The target is the ribonuclease VapC from Actinomycetota.

Target sequence: MLVADTSAWVEYLRRTESPAHHALRAAVARDEVVLPEPVKAELLVGARSSAEFRDLQRMLDGLPVALVHPRDDFDAAVDVYRRCRAVGITPRGLVDCLLAAMVLRSDHSLLHSDRDLTSIASVMGIPVAAGSLAG

Starting antibody Fv, numbered sequentially along each chain: VH: EVQLVESGGGLVQPGGSLRLSCAASGFTFSDYRIHWVRQAPGKGLEWVARIYPEEGYTRYADSVKGRFTISADTSKNTAYLQMNSLRAEDTAVYYCARSEFTEFVPGNYFDYWGQGTLVTVSS VL: DIQMTQSPSSLSASVGDRVTITCRASQDLSGSSQNQLAWYQQKPGKAPKLLIYWASSLQSGVPSRFSGSGSGTDFTLTISSLQPEDFATYYCQQVRSPPWTFGQGTKVEIK

Here is the predicted structure of the unmutated complex.
């Protein structure tokens, strides 16, 4: 299954014709996408109108959701951050580390268009889907 | 008027093959995914396979993977189910059904069903 | 795979009775606005017919005596006043993730 982060979903919603947009469109059409709770929250917060919010809810409700494991995922996110720092990479936020932790404990691959996730995935050995930002 | 018309059912021996057709009309075929759902005599409903004809993407139930192939011809608004290596447990009425699939509406419920075609696998 | 369990497997009822059928999913079917469950009616020798989508939305042309409710893993189909044409088998289906599995069915018979 494919996990797309918020940056990849923004490419999809804006129809940018980027590699991330095409990869996510194909994965949605194949029923191969799983939506992590943090990504769902970020997308919904970004809605600019009541109509856009309702459209996003409807679309996102059609996807399987990956739940956060309260203690385990937060502990793992701390480990992701610390491992990045050990090799001189500073993640800009904890949410990317949490997403990385959730992908690591799964059989999924990560689709993104975010240079921070490129670095985190390299450090942690996260499977990165074709169409992600290379770096 | 929406129509889905199945054909191609019949009697076949174990190990044999059949090809089912689902002819669609009265709607924009590219806005929908086409599914096959089967029902063994006196039993419940089992989803079998799905195609998104616009892109050709397919998915199969584990019980039929490697034996059945779903396809579509968008120029004829028709979906097909090629069934190979048939077994007695494949005996069922096979329905085709549609689910709406648009950019922001990945619908997975079946709002229209055909009448079904009977497949009997018996020696 | 999400497993769907209906109960009862059959029931007998008279015209005018209120009928309740339950459906339980092995995983949460809730969404932020739309619960990912559908209900179908099937009469003998006929194809299934969609009654309810998103757990509680009535399909066009379906009589208002049918209603759906529930969230999470527990869902209910209610027929408020059973009519002669409602004697049929009813199926729930989860529509959240493939494979889109069905319940085993509930047969509603005349008493």
């Amino acid at each position: 299954m494919l996990v797309a982060d918020t940056s990849a979903w923004v490419e999809y919603l804006r129809r940018t014709e980027s590699p991330a947009h095409h990869a996510l469109r194909a994965a949605v059409a194949r029923d191969e996408v799983v939506l992590p709770e943090p990504v769902k929250a970020e997308l919904l917060v970004g809605a600019r109108s009541s109509a856009e919010f309702r459209d996003l809810q409807r679309m996102l409700d059609g996807l399987p959701v990956a739940l956060v494991h309260p203690r385990d995922d937060f502990d793992a996110a701390v480990d992701v951050y610390r491992r990045c720092r050990a090799v001189g990479i500073t993640p800009r936020g904890l949410v990317d580390c949490l997403l990385a932790a959730m992908v690591l404990r799964s059989d999924h691959s990560l689709l993104h268009s975010d240079r921070d996730l490129t670095s985190i995935a390299s450090v942690m050995g996260i499977p990165v889907a074709a169409g992600s930002l290379a770096g | 008027e929406v129509q889905l018309v199945e054909s191609g059912g019949g009697l076949v021996q174990p190990g044999g093959s059949l090809r089912l057709s689902c002819a669609a009309s009265g709607f924009t075929f590219s806005d929908y995914r086409i599914h096959w759902v089967r029902q063994a005599p006196g039993k419940g409903l089992e989803w079998v396979a799905r195609i998104y004809p616009e892109e050709g993407y397919t998915r199969y139930a584990d019980s039929v993977k490697g034996r059945f192939t779903i396809s579509a011809d968008t120029s004829k608004n028709t979906a097909y189910l090629q069934m190979n290596s048939l077994r007695a447990e494949d005996t069922a009425v096979y329905y085709c059904a549609r689910s709406e699939f648009t950019e922001f509406v990945p619908g997975n419920y079946f709002d229209y069903w055909g009448q079904g075609t009977l497949v009997t696998v018996s020696s | 795979d999400i497993q769907m369990t209906q109960s009862p497997s059959s029931l007998s009822a008279s015209v005018g009775d209120r009928v309740t059928i339950t459906c339980r999913a092995s995983q949460d079917l809730s969404g932020s606005s739309q619960n990912q469950l559908a209900w179908y009616q099937q009469k003998p020798g006929k194809a299934p017919k969609l009654l309810i989508y998103w757990a509680s939305s009535l399909q066009s042309g379906v009589p208002s005596r049918f209603s759906g409710s529930g969230s999470g893993t527990d869902f209910t189909l209610t027929i408020s006043s059973l009519q002669p044409e409602d004697f049929a088998t009813y199926y729930c289906q989860q529509v959240r993730s493939p494979p889109w599995t069905f319940g085993q069915g509930t047969k509603v018979e005349i008493k």

All structures and binding outcomes here were derived from predicted interfaces rather than measured.

## Step 1: heavy Y57G/F101L

Heavy Y57 in CDR-H2 lay against target A26, A29 and R30, and heavy F101 in CDR-H3 against target V28 and A29. Predicted affinity fell sharply from that of the starting design, the first baseline. No reliable complex emerged, perhaps because both rings covering this helix were lost.

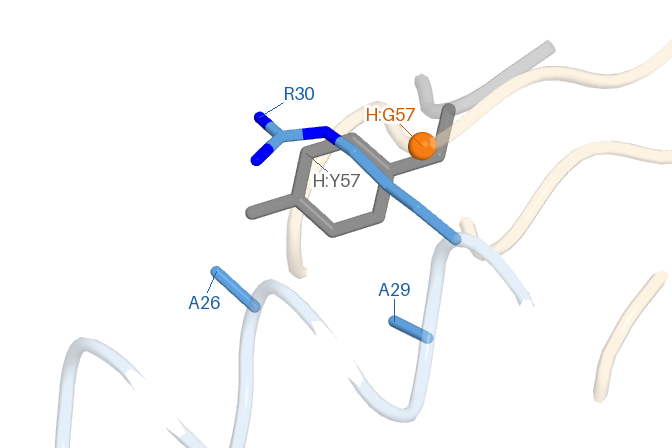
Heavy Y57G by target A26, A29 and R30, with the old side chain gray, the new orange and the target blue. Here and below, any dashes link polar atoms that lie close in one sampled model; the text follows the consensus of the predictions, so the two can differ.

## Step 2: light S33I

Light S33 in CDR-L1 hydrogen-bonded to target D61 through its side chain and backbone. The substitution was predicted to improve binding and entered the baseline. Isoleucine kept the backbone bond and leaned on target Q57, so added nonpolar contact probably outweighed the lost hydroxyl.

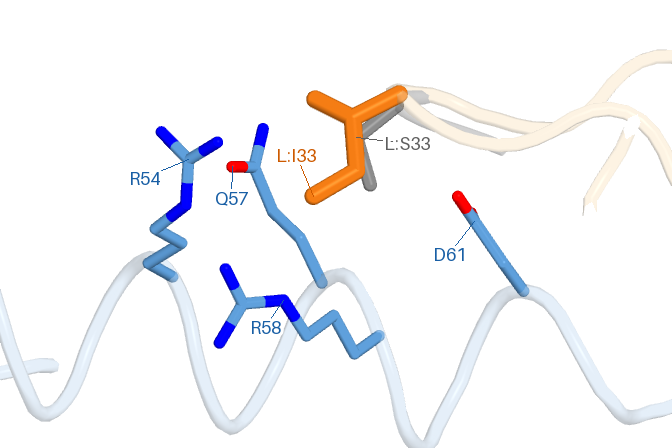
Light S33I with target Q57, R58 and D61.

## Step 3: heavy Y57W/F104T/N108K, light I33Y

Heavy Y57 covered target A26, A29 and R30, heavy F104 grazed target R15 and M59, and heavy N108 grazed target D31 and G62. Light I33 touched target Q57 and D61. Predicted affinity was essentially unchanged, so the baseline stood. Light Y33 reached target K40 and L44 too, while heavy W57 gave up target A26. Gains and losses may have cancelled.

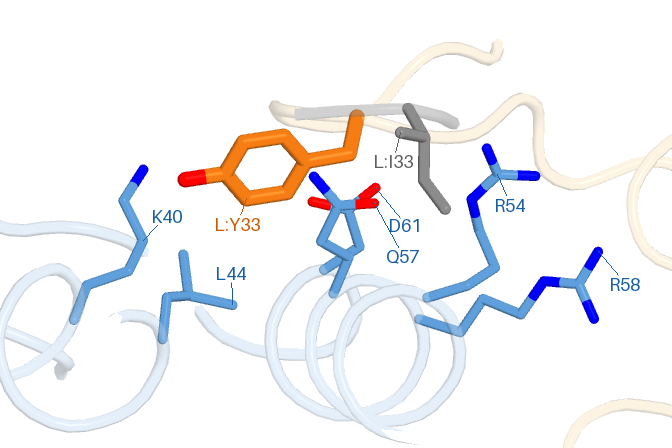
Light I33Y among target K40, L44, Q57 and D61.

## Step 4: light S32E/W100H

Light S32 hydrogen-bonded to target K40 and, by its backbone, D61, and touched Q57. Light W100 in CDR-L3 rested on target D31. The predicted effect was strongly negative, and the pose became uncertain. Glutamate might have been repelled by target D61, or histidine too small to replace tryptophan.

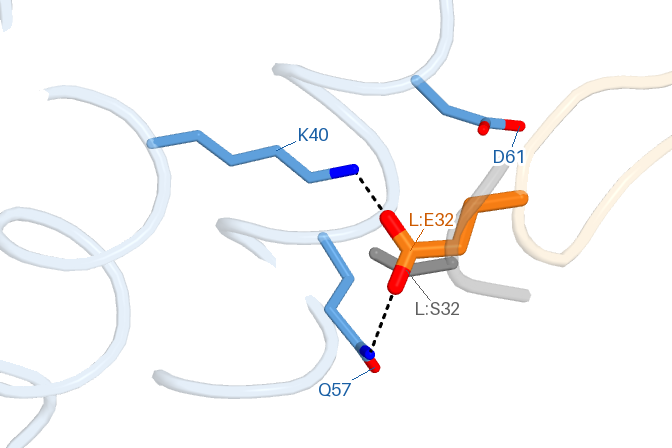
Light S32E near target K40, Q57 and D61.

## Step 5: heavy F101E, light S32N

Heavy F101 covered target V28 and A29, while light S32 bridged target K40 and D61. This pair was predicted to impair binding severely and gave no dependable pose. A carboxylate would suit that nonpolar patch poorly, although the asparagine may also have contributed.

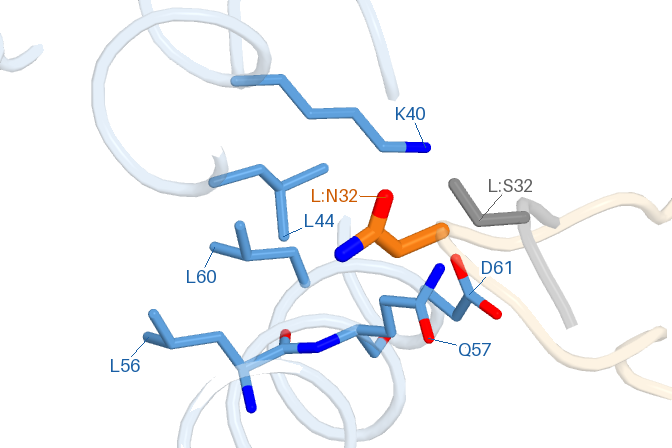
Light S32N overlaid on the baseline pose, near target K40, Q57 and D61.

## Step 6: light Q34Y

Light Q34 lay along target R58, its backbone bonded to target D61. Predicted affinity barely moved, and the substitution was not kept. Tyrosine spread across target Q57, R58 and D61, but light S32 lost touch with target Q57, possibly offsetting the gain.

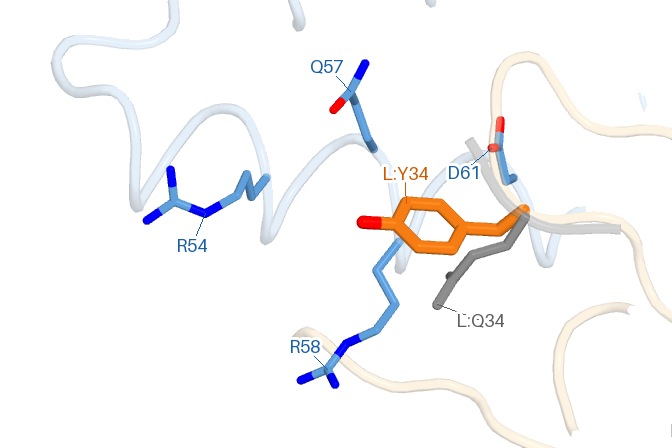
Light Q34Y beside target Q57, R58 and D61.

## Step 7: heavy E103N/F104M, light S32L/Q36V

Heavy E103 formed a salt bridge with target R15, which heavy F104 brushed along with target M59. Light S32 bonded to target K40 and D61, and light Q36 to the target D61 backbone. Predicted affinity decreased. Heavy M104 settled against target L13 and M59, and light L32 against target K40, L44 and Q57. These contacts apparently could not repay the lost salt bridge and side-chain hydrogen bonds.

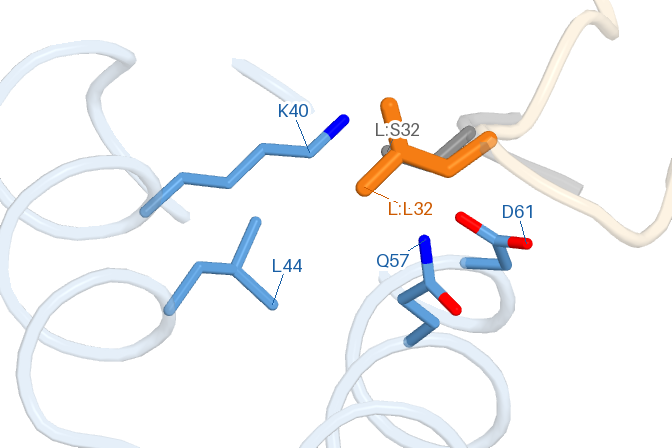
Light S32L with target K40, L44, Q57 and D61.

## Step 8: heavy T102N

Heavy T102 in CDR-H3 had no consistent contact with the target. The predicted effect was neutral, leaving the baseline in place. Asparagine found no partner either, which probably explains why the swap mattered little.

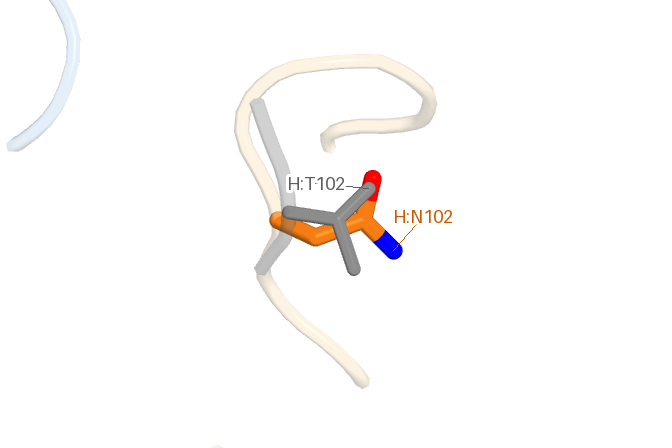
Heavy T102N, with no target residue close enough to draw.

## Step 9: heavy E103L/N108G, light I33S/Q34L

Heavy E103 paired with target R15, and heavy N108 skimmed target D31 and G62. Light I33 and Q34 touched target Q57 and R58 respectively, and both bonded to target D61. Predicted affinity was far lower, with no trustworthy pose. Removing the salt bridge and undoing step 2 were plausible causes, though neither was isolated here.

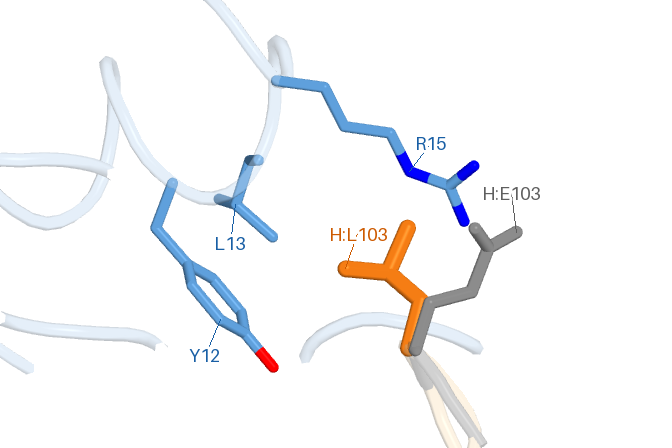
Heavy E103L near target Y12, L13 and R15.

## Step 10: heavy E55W, light S32E

Heavy E55 in CDR-H2 made a salt bridge with target R25, and light S32 held target K40 and D61. The substitutions were predicted to impair binding greatly, and the binder could not be placed reliably. Sharing light S32E with step 4 made that substitution suspect, but the lost charge at heavy 55 could also have mattered.

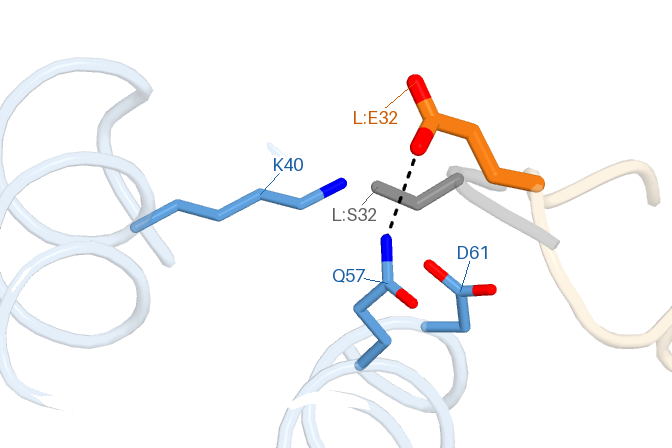
Light S32E beside target K40, Q57 and D61.

## Step 11: heavy R59Q

Heavy R59 in CDR-H2 hydrogen-bonded to the backbone of target D31, in a loop. Predicted affinity was lower. Glutamine only brushed target R30 and D31, suggesting that arginine's reach and positive charge suited this acidic spot.

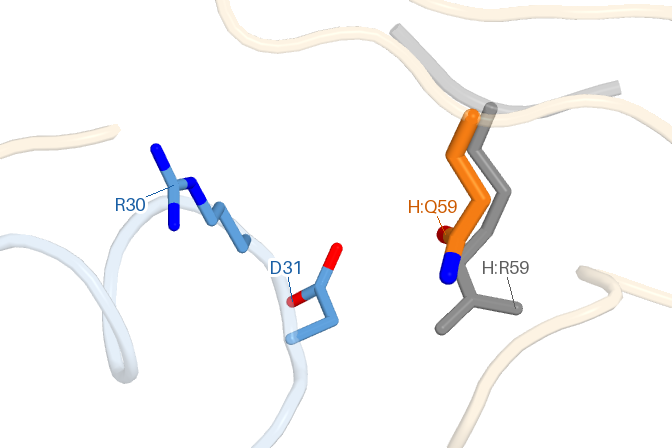
Heavy R59Q with target R30 and D31.

## Step 12: heavy Y57R

Heavy Y57 lay across target A26, A29 and R30. The predicted effect was large and negative, and no credible complex formed. Arginine probably covered the alanines poorly and brought a like charge near target R30. Since tryptophan had been tolerated in step 3, the position appeared to prefer a ring.

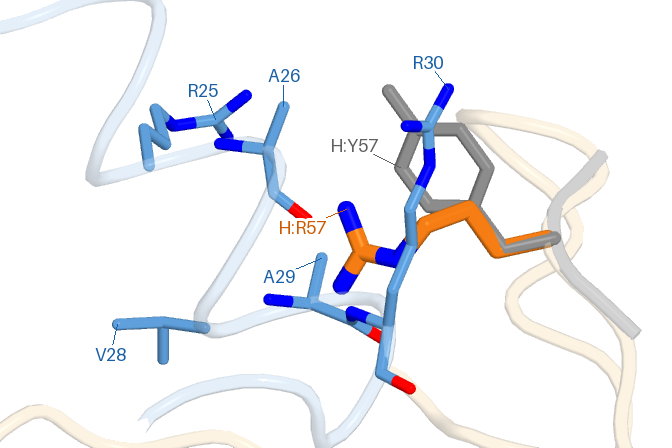
Heavy Y57R superimposed on the baseline pose, by target A26, A29 and R30.

## Step 13: heavy R33N/R50Q, light G31N/Q34P

Heavy R33 and R50 both formed salt bridges with target D31, and heavy R33 also bonded to the backbone of target V28 and A29. Light G31 grazed target D61, while light Q34 contacted target R58 and D61. Predicted affinity dropped steeply, and the pose was unresolved. Stripping positive charge from around target D31 was a likely cause, though proline could also have distorted CDR-L1.

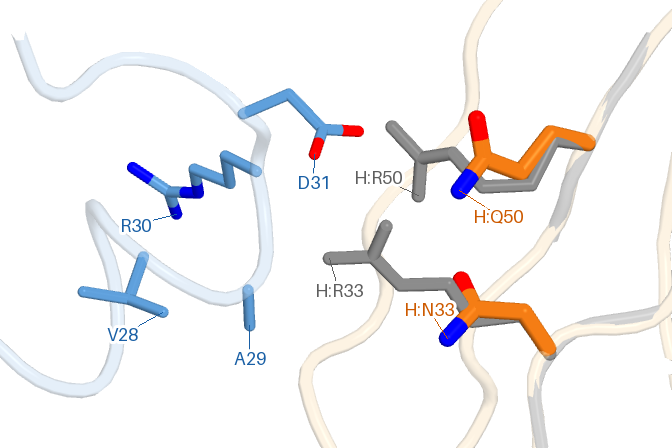
Heavy R33N/R50Q laid onto the baseline pose, near target V28, A29, R30 and D31.

## Step 14: heavy V105N, light Q34Y

Heavy V105 in CDR-H3 made no lasting target contact, and light Q34 met target R58 and D61. Predicted affinity increased, and both substitutions joined the baseline. Tyrosine sat as in step 6, and heavy N105 just reached target R58. Neighboring heavy F104 now engaged target L13 and D55 and bonded to R58 through its own backbone. Because light Q34Y alone had been neutral, heavy V105N probably helped by repositioning CDR-H3, perhaps with the tyrosine's assistance.

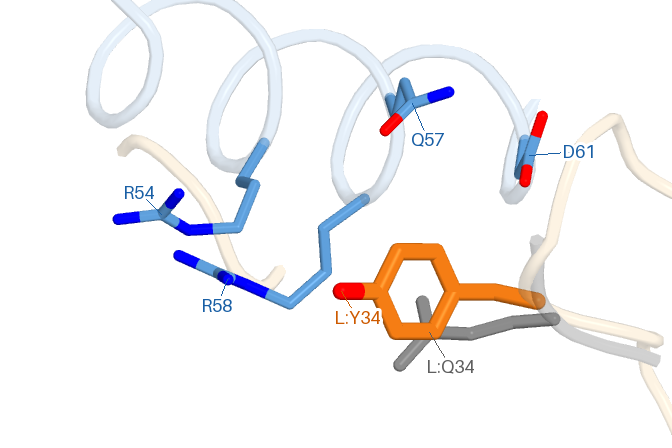
Light Q34Y against target Q57, R58 and D61.

## Step 15: heavy E55D

In the new baseline, heavy E55 had no stable target partner. Predicted affinity stayed about level, and the substitution was set aside. Aspartate formed a salt bridge with target R30, but heavy Y57 slipped off target A26 and A29, in what looked like an even trade.

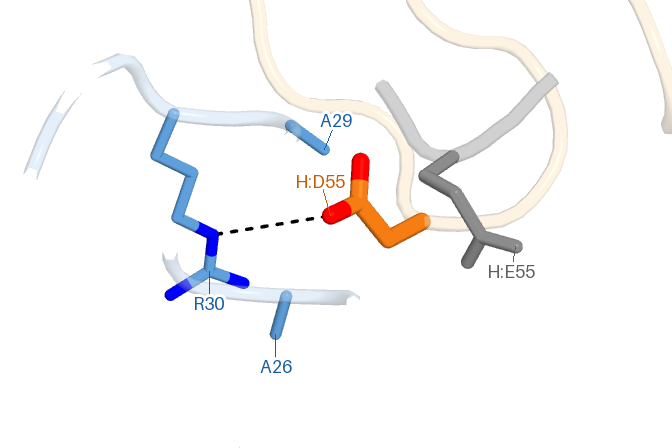
Heavy E55D near target A26, A29 and R30.

## Step 16: heavy E55D/T102N/F104L, light Q36N

Heavy E55 and T102 lacked steady contacts. Heavy F104 touched target L13, D55, R58 and M59, and light Q36 bonded to the target D61 backbone. The predicted effect was positive, and all four were carried forward. Heavy D55 again paired with target R30, light N36 kept its bond, and heavy N102 and L104 touched the target only lightly. Heavy E103 gained a backbone bond to target Y12, hinting at a better-seated CDR-H3, but no single substitution could be credited.

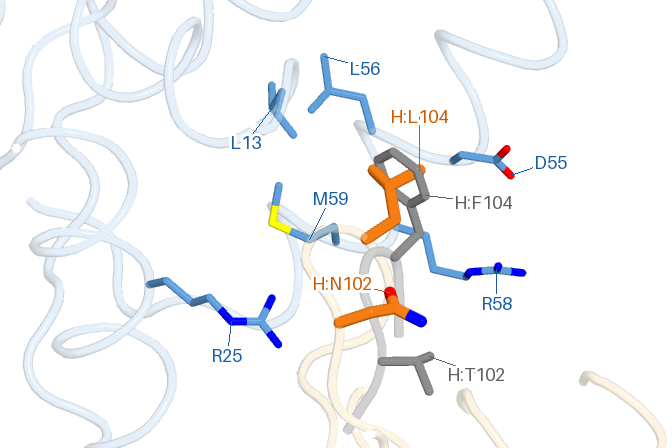
Heavy F104L/T102N with target L13, R25, D55 and M59.

## Step 17: heavy F101Y, light S32D

Heavy F101 nestled against target R25, V28 and A29, and light S32 bonded to target K40 and D61. Predicted affinity decreased drastically, leaving no convincing pose. The added hydroxyl may have fitted the nonpolar patch badly, or aspartate may have been repelled by target D61.

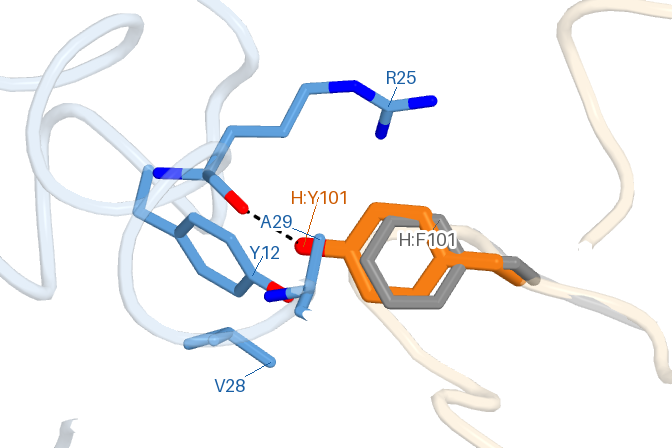
Heavy F101Y among target Y12, R25, V28 and A29.

## The resulting design

The best design came from step 16 and carried heavy E55D/T102N/F104L/V105N and light S33I/Q34Y/Q36N. Its interface was modelled with confidence, and its predicted affinity was far higher than at the start.

Final sequence: VH: EVQLVESGGGLVQPGGSLRLSCAASGFTFSDYRIHWVRQAPGKGLEWVARIYPEDGYTRYADSVKGRFTISADTSKNTAYLQMNSLRAEDTAVYYCARSEFNELNPGNYFDYWGQGTLVTVSS VL: DIQMTQSPSSLSASVGDRVTITCRASQDLSGSIYNNLAWYQQKPGKAPKLLIYWASSLQSGVPSRFSGSGSGTDFTLTISSLQPEDFATYYCQQVRSPPWTFGQGTKVEIK

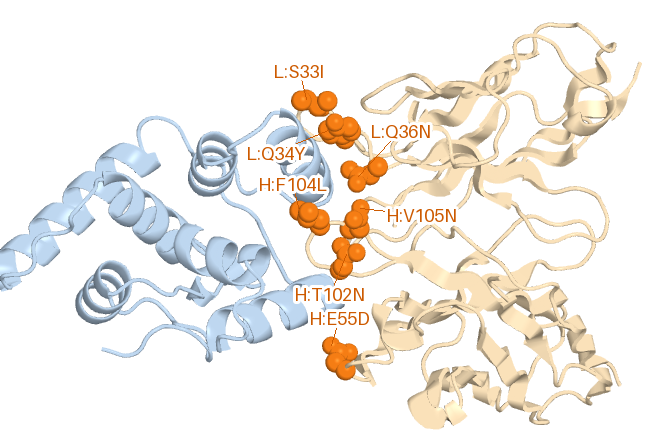
The final complex, with the target pale blue, the binder pale orange and the changed side chains as orange spheres.

Around target R25 to D31, the predictions favored rings against the helix and arginines around the acid. Heavy F101 and Y57 supplied the rings, while heavy R50 and R59 paired with target D31 and heavy R33 held the nearby backbone. Acidic side chains complemented the target's arginines, with heavy E103 meeting R15 and R25, and heavy D55 meeting R30.

Around target Q57 to D61, the predictions favored backbone hydrogen bonds from light 32 to 34, with a small serine at 32, a bulkier nonpolar side chain at 33 and an amide at 36. Tyrosine at light 34 was part of a gain only alongside heavy N105, and heavy 104 tolerated several side chains.

The clearest substitutions to avoid were heavy Y57R and R59Q, each predicted to impair binding alone. Every replacement of heavy F101, heavy E103 or light S32 also came with lower predicted affinity, but always alongside other substitutions, so the case for preserving each was less direct.